Substitutions in an antibody Fv against a DUF4911 domain

The target is a DUF4911 domain-containing protein from Bacteroidota: MRLIEFKAVDKYENEYLIFINPEHIESIYTVTNKSRIAISLVSGNPVEVKHTLEEVMKKLSINVESTDYKRTDKEH

The starting Fv is: VH: EVQLVESGGGLVQPGRSLTLSCGASGFIFRNNSMHWVRQAPGKGLEWVSGIKHGSNERGYADSVKGRFIISRDNAKNSLYLHMRSLTAEDTALYYCAKILITREIIIFSLYYWGQGTLVTVSS VL: QSVLTQPPSVSAAPGQKVAISCSGSTSTIGGRNVSWYQQFPGTAPKLLLYDNNRRPSGIPDRFSGSKSGTSATLGITGLQTGDEAVYFCSTRETPPARYLFGGGTKLTVL

The two are predicted to dock like this:
């Protein structure tokens, strides 16, 4: 079992280290209005991390891809 | 725009073989895990097979294991399903599908689907 | 294989609300997040909800979801005739990554 280290934050903005089994990740998304990434786990509690989405993808060996380049800037 | 276009379906006799193709565009194919999902006429959805990016690790539903082989050609942006020993229970519309990966979100549920290619196994 | 059980059909009038259930087990819904798909006749499935209750971009908020124990529920309020479709629940298993679907529920809007 391979665990991947992330720098996370709690709701009080305290940083901590968390080790995540990538097979337990259900989704990864940008937290609205906070420029922060949340990792949703099978345990049900999302973890907010201090990494960009690209950094999270690299740690998970998920290469960046152009599945839909209709960026948020096109949603104005 | 992500596009998935299946082809290769048709009418075949039981016991014969058929190869399905899925042409992909609008994303970096080699970096994406790909899946086949089928739907028998008037019935529900059944995941058939998946192939991971990079490693070519493959998975199969019990109903097709040993008979079907998933493969990919990253140079041609193409996904394949090689089906052998077909039976009437394999009659279905076959979709290729993938998850959503954008600059803002990754959803590990199947998000993009083609329109499907119909396989009919009948005497 | 594991089974996700849905009622075969449900119906309600325009403007009303409906709930579509999905029953599983501790190894399916009990241990996994649930997705929901909408399928109109002759078209591919469309992801309606993921992570139990989250909506992809473009899905109106009258579609909602919940999960409790080994069961999940899709809720639809303000029913429109255009909501008439088949709805599937789904979970993901790992490893290897694979997908399990319910049998589908046909929604009729009368």
């Amino acid at each position: 079992m391979r665990l991947i280290e992330f720098k996370a934050v709690d709701k009080y903005e305290n940083e901590y280290l968390i080790f995540i089994n990538p097979e337990h990740i259900e989704s990864i998304y940008t937290v609205t209005n906070k420029s922060r990434i949340a990792i949703s786990l099978v345990s049900g509690n999302p973890v907010e991390v201090k990494h960009t989405l690209e950094e999270v993808m690299k740690k998970l060996s998920i290469n960046v891809e152009s599945t839909d380049y209709k960026r948020t800037d096109k949603e104005h | 725009e992500v596009q998935l276009v299946e082809s290769g379906g048709g009418l075949v006799q039981p016991g014969r073989s058929l190869t399905l193709s899925c042409g992909a565009s609008g994303f970096i194919f080699r970096n994406n895990s790909m899946h086949w999902v089928r739907q028998a006429p008037g019935k529900g959805l059944e995941w058939v097979s998946g192939i991971k990016h990079g490693s070519n690790e493959r998975g199969y539903a019990d109903s097709v294991k040993g008979r079907f082989i998933i493969s990919r050609d990253n140079a041609k942006n193409s996904l394949y399903l090689h089906m052998r020993s077909l039976t009437a229970e394999d009659t279905a519309l076959y979709y290729c599908a993938k998850i959503l990966i954008t600059r803002e979100i990754i959803i590990f549920s199947l998000y993009y689907w083609g329109q499907g290619t119909l396989v009919t196994v009948s005497s | 294989q594991s089974v996700l059980t849905q009622p075969p059909s449900v119906s309600a009038a325009p403007g009303q609300k409906v709930a579509i259930s999905c029953s599983g087990s501790t190894s399916t819904i009990g241990g996994r997040n649930v997705s929901w798909y909408q399928q109109f006749p002759g078209t591919a499935p469309k992801l309606l909800l993921y992570d139990n209750n989250r909506r992809p971009s473009g899905i109106p908020d009258r579609f909602s979801g919940s999960k409790s124990g080994t069961s999940a529920t899709l809720g639809i309020t303000g029913l429109q005739t255009g909501d008439e479709a088949v709805y599937f629940c789904s979970t993901r298993e790992t490893p290897p990554a694979r997908y399990l679907f319910g049998g589908g529920t046909k929604l009729t809007v009368l």

Antibody residues carry H: or L: and are numbered sequentially along each chain; target residues have no prefix. All structures and binding changes here are computed, and none has been measured.

The site centers on the target strand from E26 to T30. CDR-H3 pairs with it through the backbones of H:E104, H:I106 and H:F108, while H:I105 lies against Y29 and H:I106 against I28 and M57. The light chain meets E26, S27, Y29, S40 and V42, and the other heavy loops reach S61, N63 and E65. Each design is compared with the parent, meaning the best sequence so far.

L:R32K with L:P95R is predicted to destabilize the complex. In the parent, L:R32 rests on V42 and L:P95 grazes E23. The variant has no reliable pose, so its contacts cannot be read. Lysine keeps the charge with less reach, and removing proline may loosen CDR-L3, but either could be responsible.

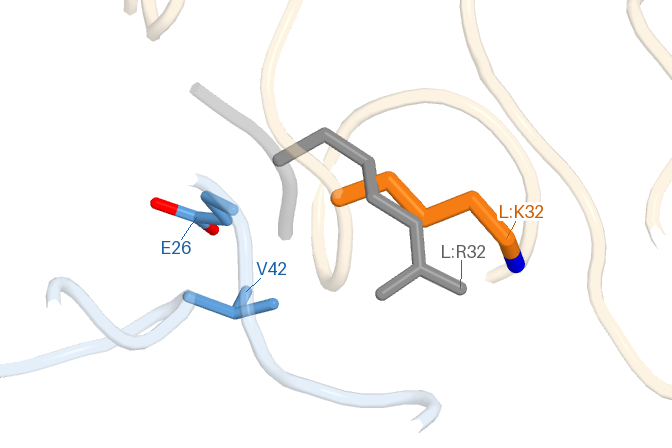
L:R32K near E26 and V42, with the old side chain in gray, the new one in orange and target residues in blue. The close-ups each come from a single predicted structure, whose polar contacts are dashed; only those that persist from model to model count as bonds in the text.

H:I28T with H:N32S leaves predicted stability about the same. In CDR-H1, threonine trades packing on E65 for a hydrogen bond to its backbone, and serine brushes S66 where asparagine had no steady partner. H:F108 loses its backbone bond with E26, and H:R103 leaves R71. The gains and losses may cancel, and the parent stays.

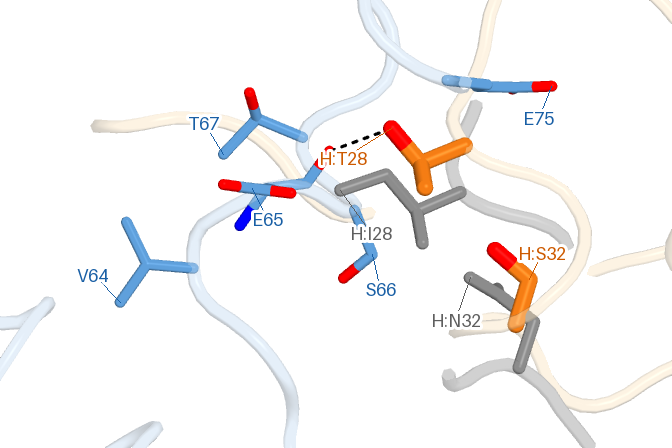
H:I28T and H:N32S with the target stretch from V64 to T67.

H:S109R is predicted to stabilize the complex and becomes the parent. This CDR-H3 serine had no steady contact, whereas arginine forms a salt bridge with E26. E26 also sits close to the acidic L:D51, so a positive charge plausibly eases that repulsion. Elsewhere, H:F108 picks up I62, and H:R103 moves away from the like-charged R71.

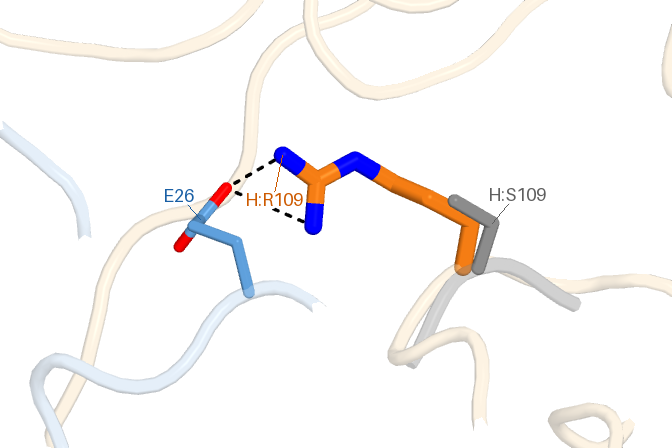
H:S109R beside E26.

Combining H:F27N and H:R103E makes little predicted difference. A faint contact from H:F27 to T67 disappears, and H:103 goes from packing on Y69 to just reaching L53. The pose shifts, and H:N31 loses a hydrogen bond to N63. The arginine seems dispensable, but neither substitution is kept.

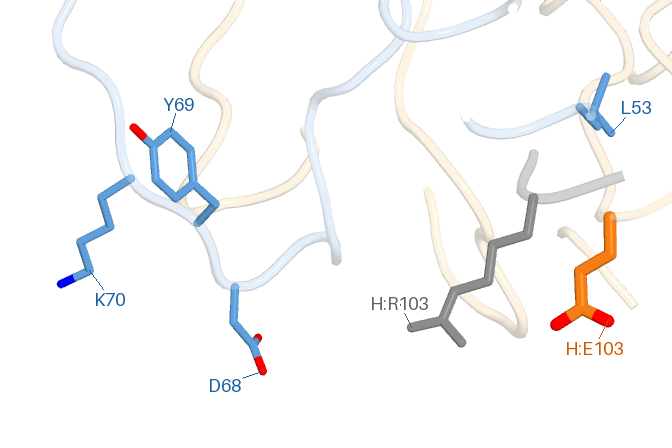
H:R103E with L53, D68, Y69 and K70.

H:I101L together with H:R109G is predicted to destabilize the complex. The parent has H:I101 against S66 and H:R109 paired with E26, while the variant cannot be placed with confidence. Glycine cannot make that salt bridge and adds flexibility to CDR-H3, though this design alone cannot separate the two substitutions.

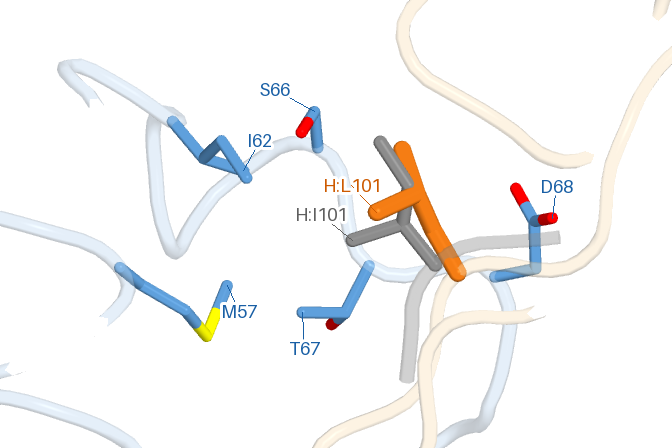
H:I101L with M57, I62, S66, T67 and D68.

With H:I101L alone, predicted stability is essentially unchanged. Leucine branches farther from the backbone and reaches I62 and T67 as well as S66. H:R103 gains T67, but H:F108 gives up I62. The substitution is not kept here, but its neutrality points to H:R109G as the cause of the previous loss.

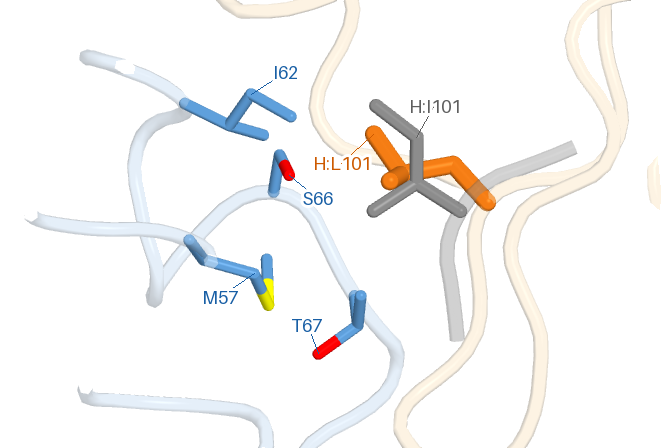
H:I101L with M57, I62, S66 and T67.

The model predicts a less stable complex for H:T102E plus H:I105F. These CDR-H3 positions originally pack on D68 and Y29, and no dependable pose emerges afterward. Glutamate could repel D68, and phenylalanine could crowd Y29. Both explanations remain inferences, and the pair is dropped.

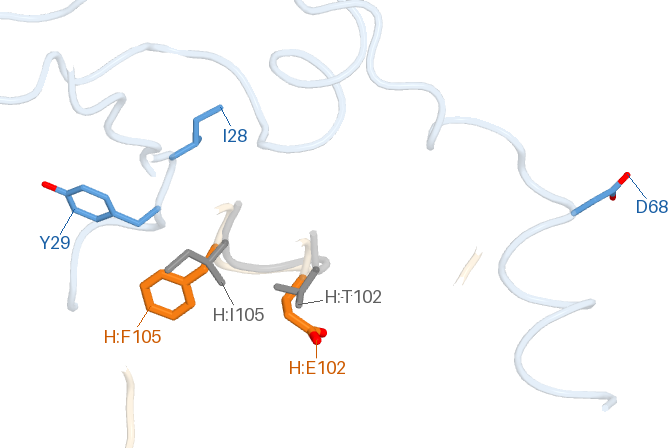
H:T102E and H:I105F with I28, Y29 and D68.

H:F29V with H:I101L is predicted to stabilize the complex greatly, and both carry forward. H:L101 again extends from S66 to I62 and T67, and now also makes backbone hydrogen bonds with D68. H:H53 gains I62, while H:F108 loses I28 and I62 and H:N31 loses its bond to N63.

Neither phenylalanine nor valine at H:29 touches the target steadily. Since H:I101L alone was neutral, H:F29V matters, by itself or in combination. The smaller side chain may let the heavy loops settle differently against the target.

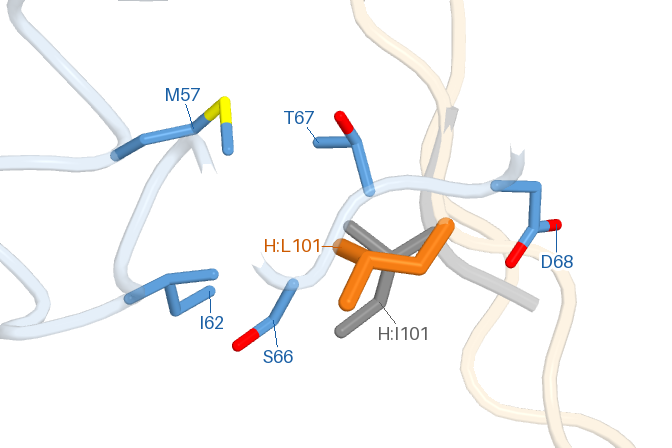
H:I101L with M57, I62, S66, T67 and D68.

Adding H:R103L and L:T28N is predicted to stabilize the complex further, giving a new parent. Leucine keeps arginine's packing on T67 without the charge, which may suit that spot. L:28, in CDR-L1, has no steady contact before or after, but nearby L:R32 gains a hydrogen bond to the E23 backbone as L:T94 loses its packing on E23. Neither substitution can be credited separately.

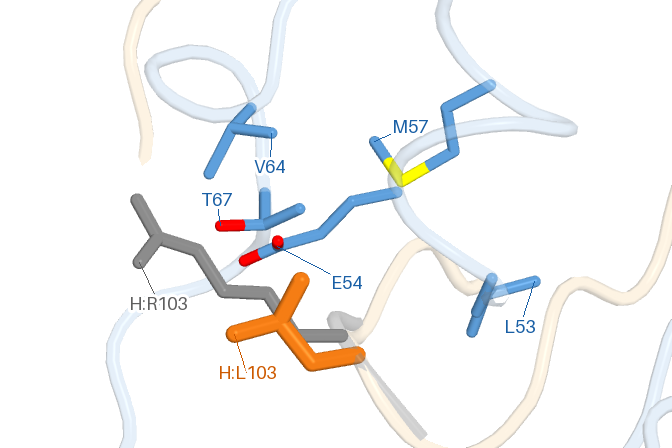
H:R103L with L53, E54, M57, V64 and T67.

H:R30N has no appreciable predicted effect and is not kept. Both residues hydrogen bond to S66 through their own backbone, which probably explains why this CDR-H1 side chain can change so freely.

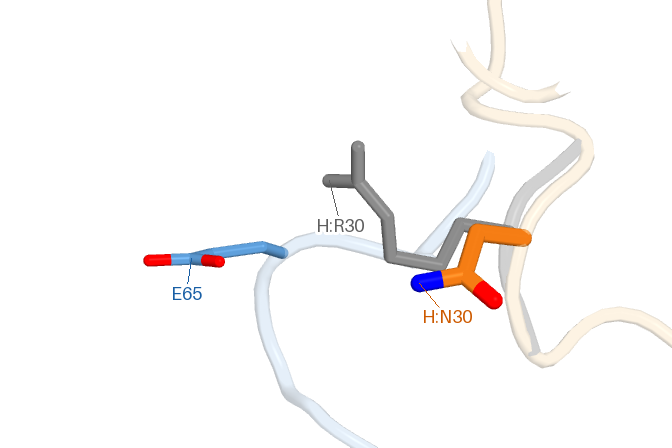
H:R30N near E65.

For H:I99N, the prediction is a large destabilization. Both side chains only graze D68, and although H:R30 loses its bond to S66 while L:N33 gains V42, the contacts hardly explain so large a drop. Isoleucine may support the base of CDR-H3 in a way that polar asparagine cannot.

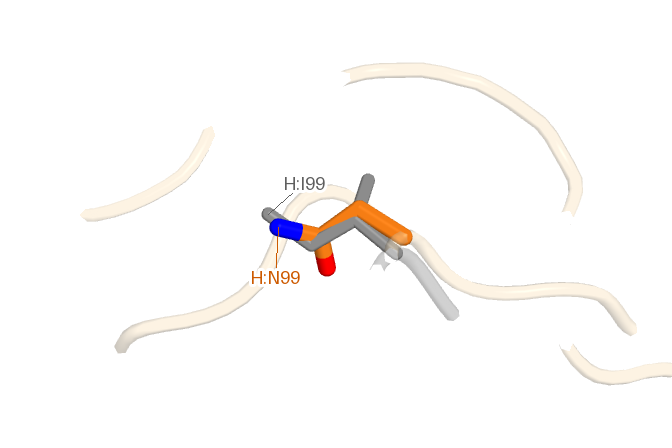
H:I99N, with no target residue close enough to be drawn.

H:F27E with L:Y50P is predicted to destabilize the complex severely. Light contact from H:F27 along S66 to Y69 gives way to a backbone hydrogen bond to T67, and proline loses the framework tyrosine's packing on S27. Contacts around CDR-H1 rearrange, with H:I28 leaving E65 and H:V2 leaving D68. An acid near D68 or a proline just before CDR-L2 could each be costly.

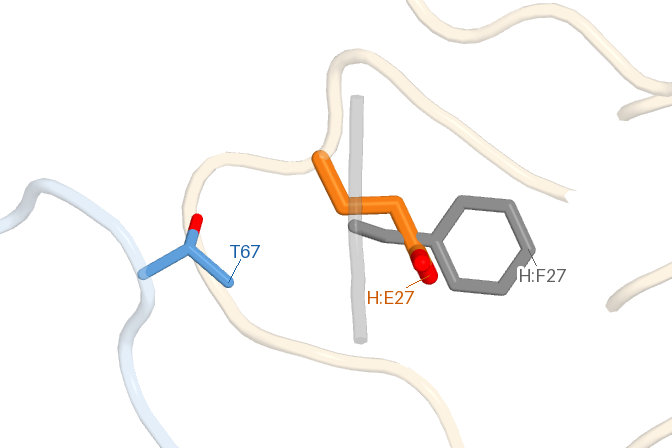
H:F27E near T67, with the old binder laid onto the new pose.

Predicted stability holds roughly level with L:N33H and L:E93I. Histidine keeps asparagine's contacts with E26, adds packing on V42 and hydrogen bonds to the L41 and V42 backbone. L:93 stays off the target, while L:T94 gains contacts with E23. A richer contact set does not guarantee a better prediction, and the parent stands.

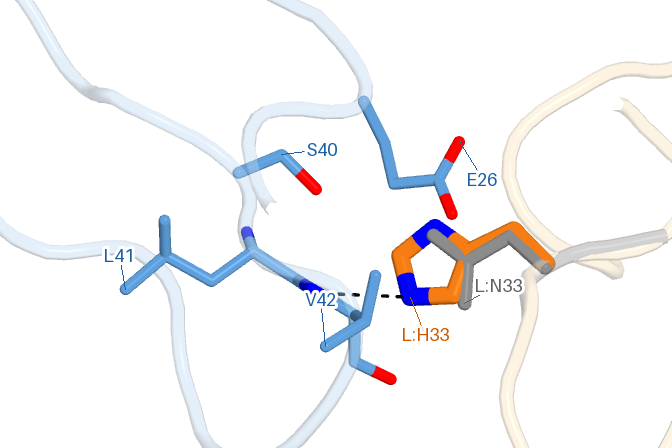
L:N33H with E26, S40, L41 and V42.

H:F27W and H:I106W together are predicted to destabilize the complex sharply. H:W27 only skims D68. H:W106 keeps the contacts with I28 and M57 and also reaches L53, V56, L60 and I62, but H:L101 loses its packing on I62, S66 and T67. The bulky indole may displace that leucine from their shared hydrophobic patch, though H:F27W could contribute too.

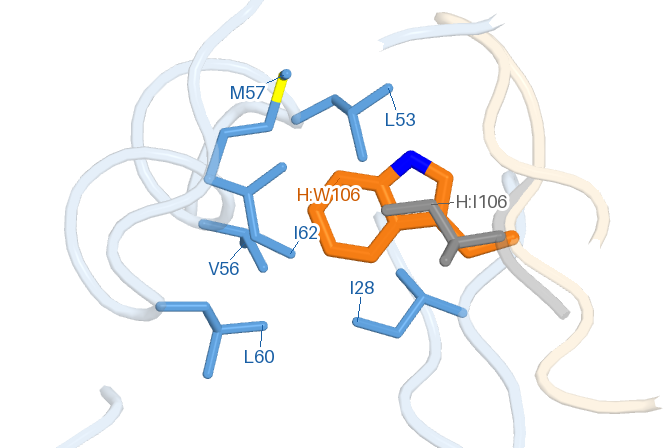
H:I106W among I28, L53, V56, M57, L60 and I62.

A large destabilization is predicted when H:R109D is paired with L:D51L. Aspartate loses the salt bridge to E26. In CDR-L2, leucine removes a like charge beside E26 and packs on E26 and S40, but sacrifices hydrogen bonds to S27 and S40. L:Y50 also loses S27. Those missing polar interactions probably outweigh any relief of repulsion.

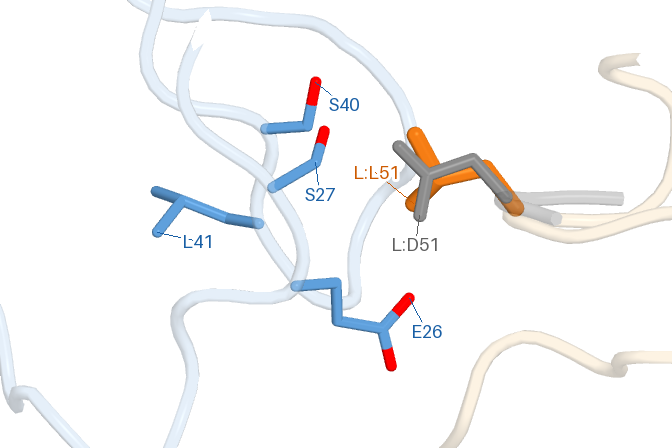
L:D51L with E26, S27, S40 and L41.

The best design overall carries H:F29V, H:I101L, H:R103L, H:S109R and L:T28N. Its modelled interface is confident, and it is predicted to form a far more stable complex than the starting Fv.

Its sequence is: VH: EVQLVESGGGLVQPGRSLTLSCGASGFIVRNNSMHWVRQAPGKGLEWVSGIKHGSNERGYADSVKGRFIISRDNAKNSLYLHMRSLTAEDTALYYCAKILLTLEIIIFRLYYWGQGTLVTVSS VL: QSVLTQPPSVSAAPGQKVAISCSGSTSNIGGRNVSWYQQFPGTAPKLLLYDNNRRPSGIPDRFSGSKSGTSATLGITGLQTGDEAVYFCSTRETPPARYLFGGGTKLTVL

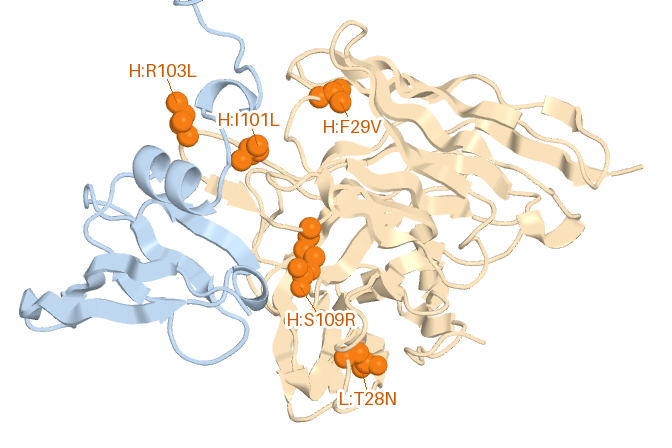
The final complex, with the target in pale blue, the binder in pale orange and side chains that differ from the start as orange spheres.

The predictions favor a CDR-H3 that pairs with the E26 to T30 strand and presents hydrophobic side chains of moderate size: H:I105 on Y29, H:I106 on I28 and M57, and H:F108 on I25, I28 and I62. Leucines at H:101 and H:103 cover the I62 to T67 region, with valine at H:29 and isoleucine at H:99 probably helping indirectly.

They also favor positive charges facing the target's acids, most clearly H:R109 at E26, with H:K52 at E23 and H:K98 at D68 in the final model. On the light chain, keep L:R32 against V42, L:Y50 against S27, the hydrogen bonds from L:D51 to S27 and S40, and L:R54 on Y29. The side chains at H:30 and L:33 appear more forgiving.

The clearest changes to avoid are asparagine at H:99 and loss of the arginine at H:109. Acids near D68, larger aromatics at H:105 or H:106, proline at L:50 and leucine at L:51 also appear in designs predicted to be less stable, though each was tested only alongside another substitution.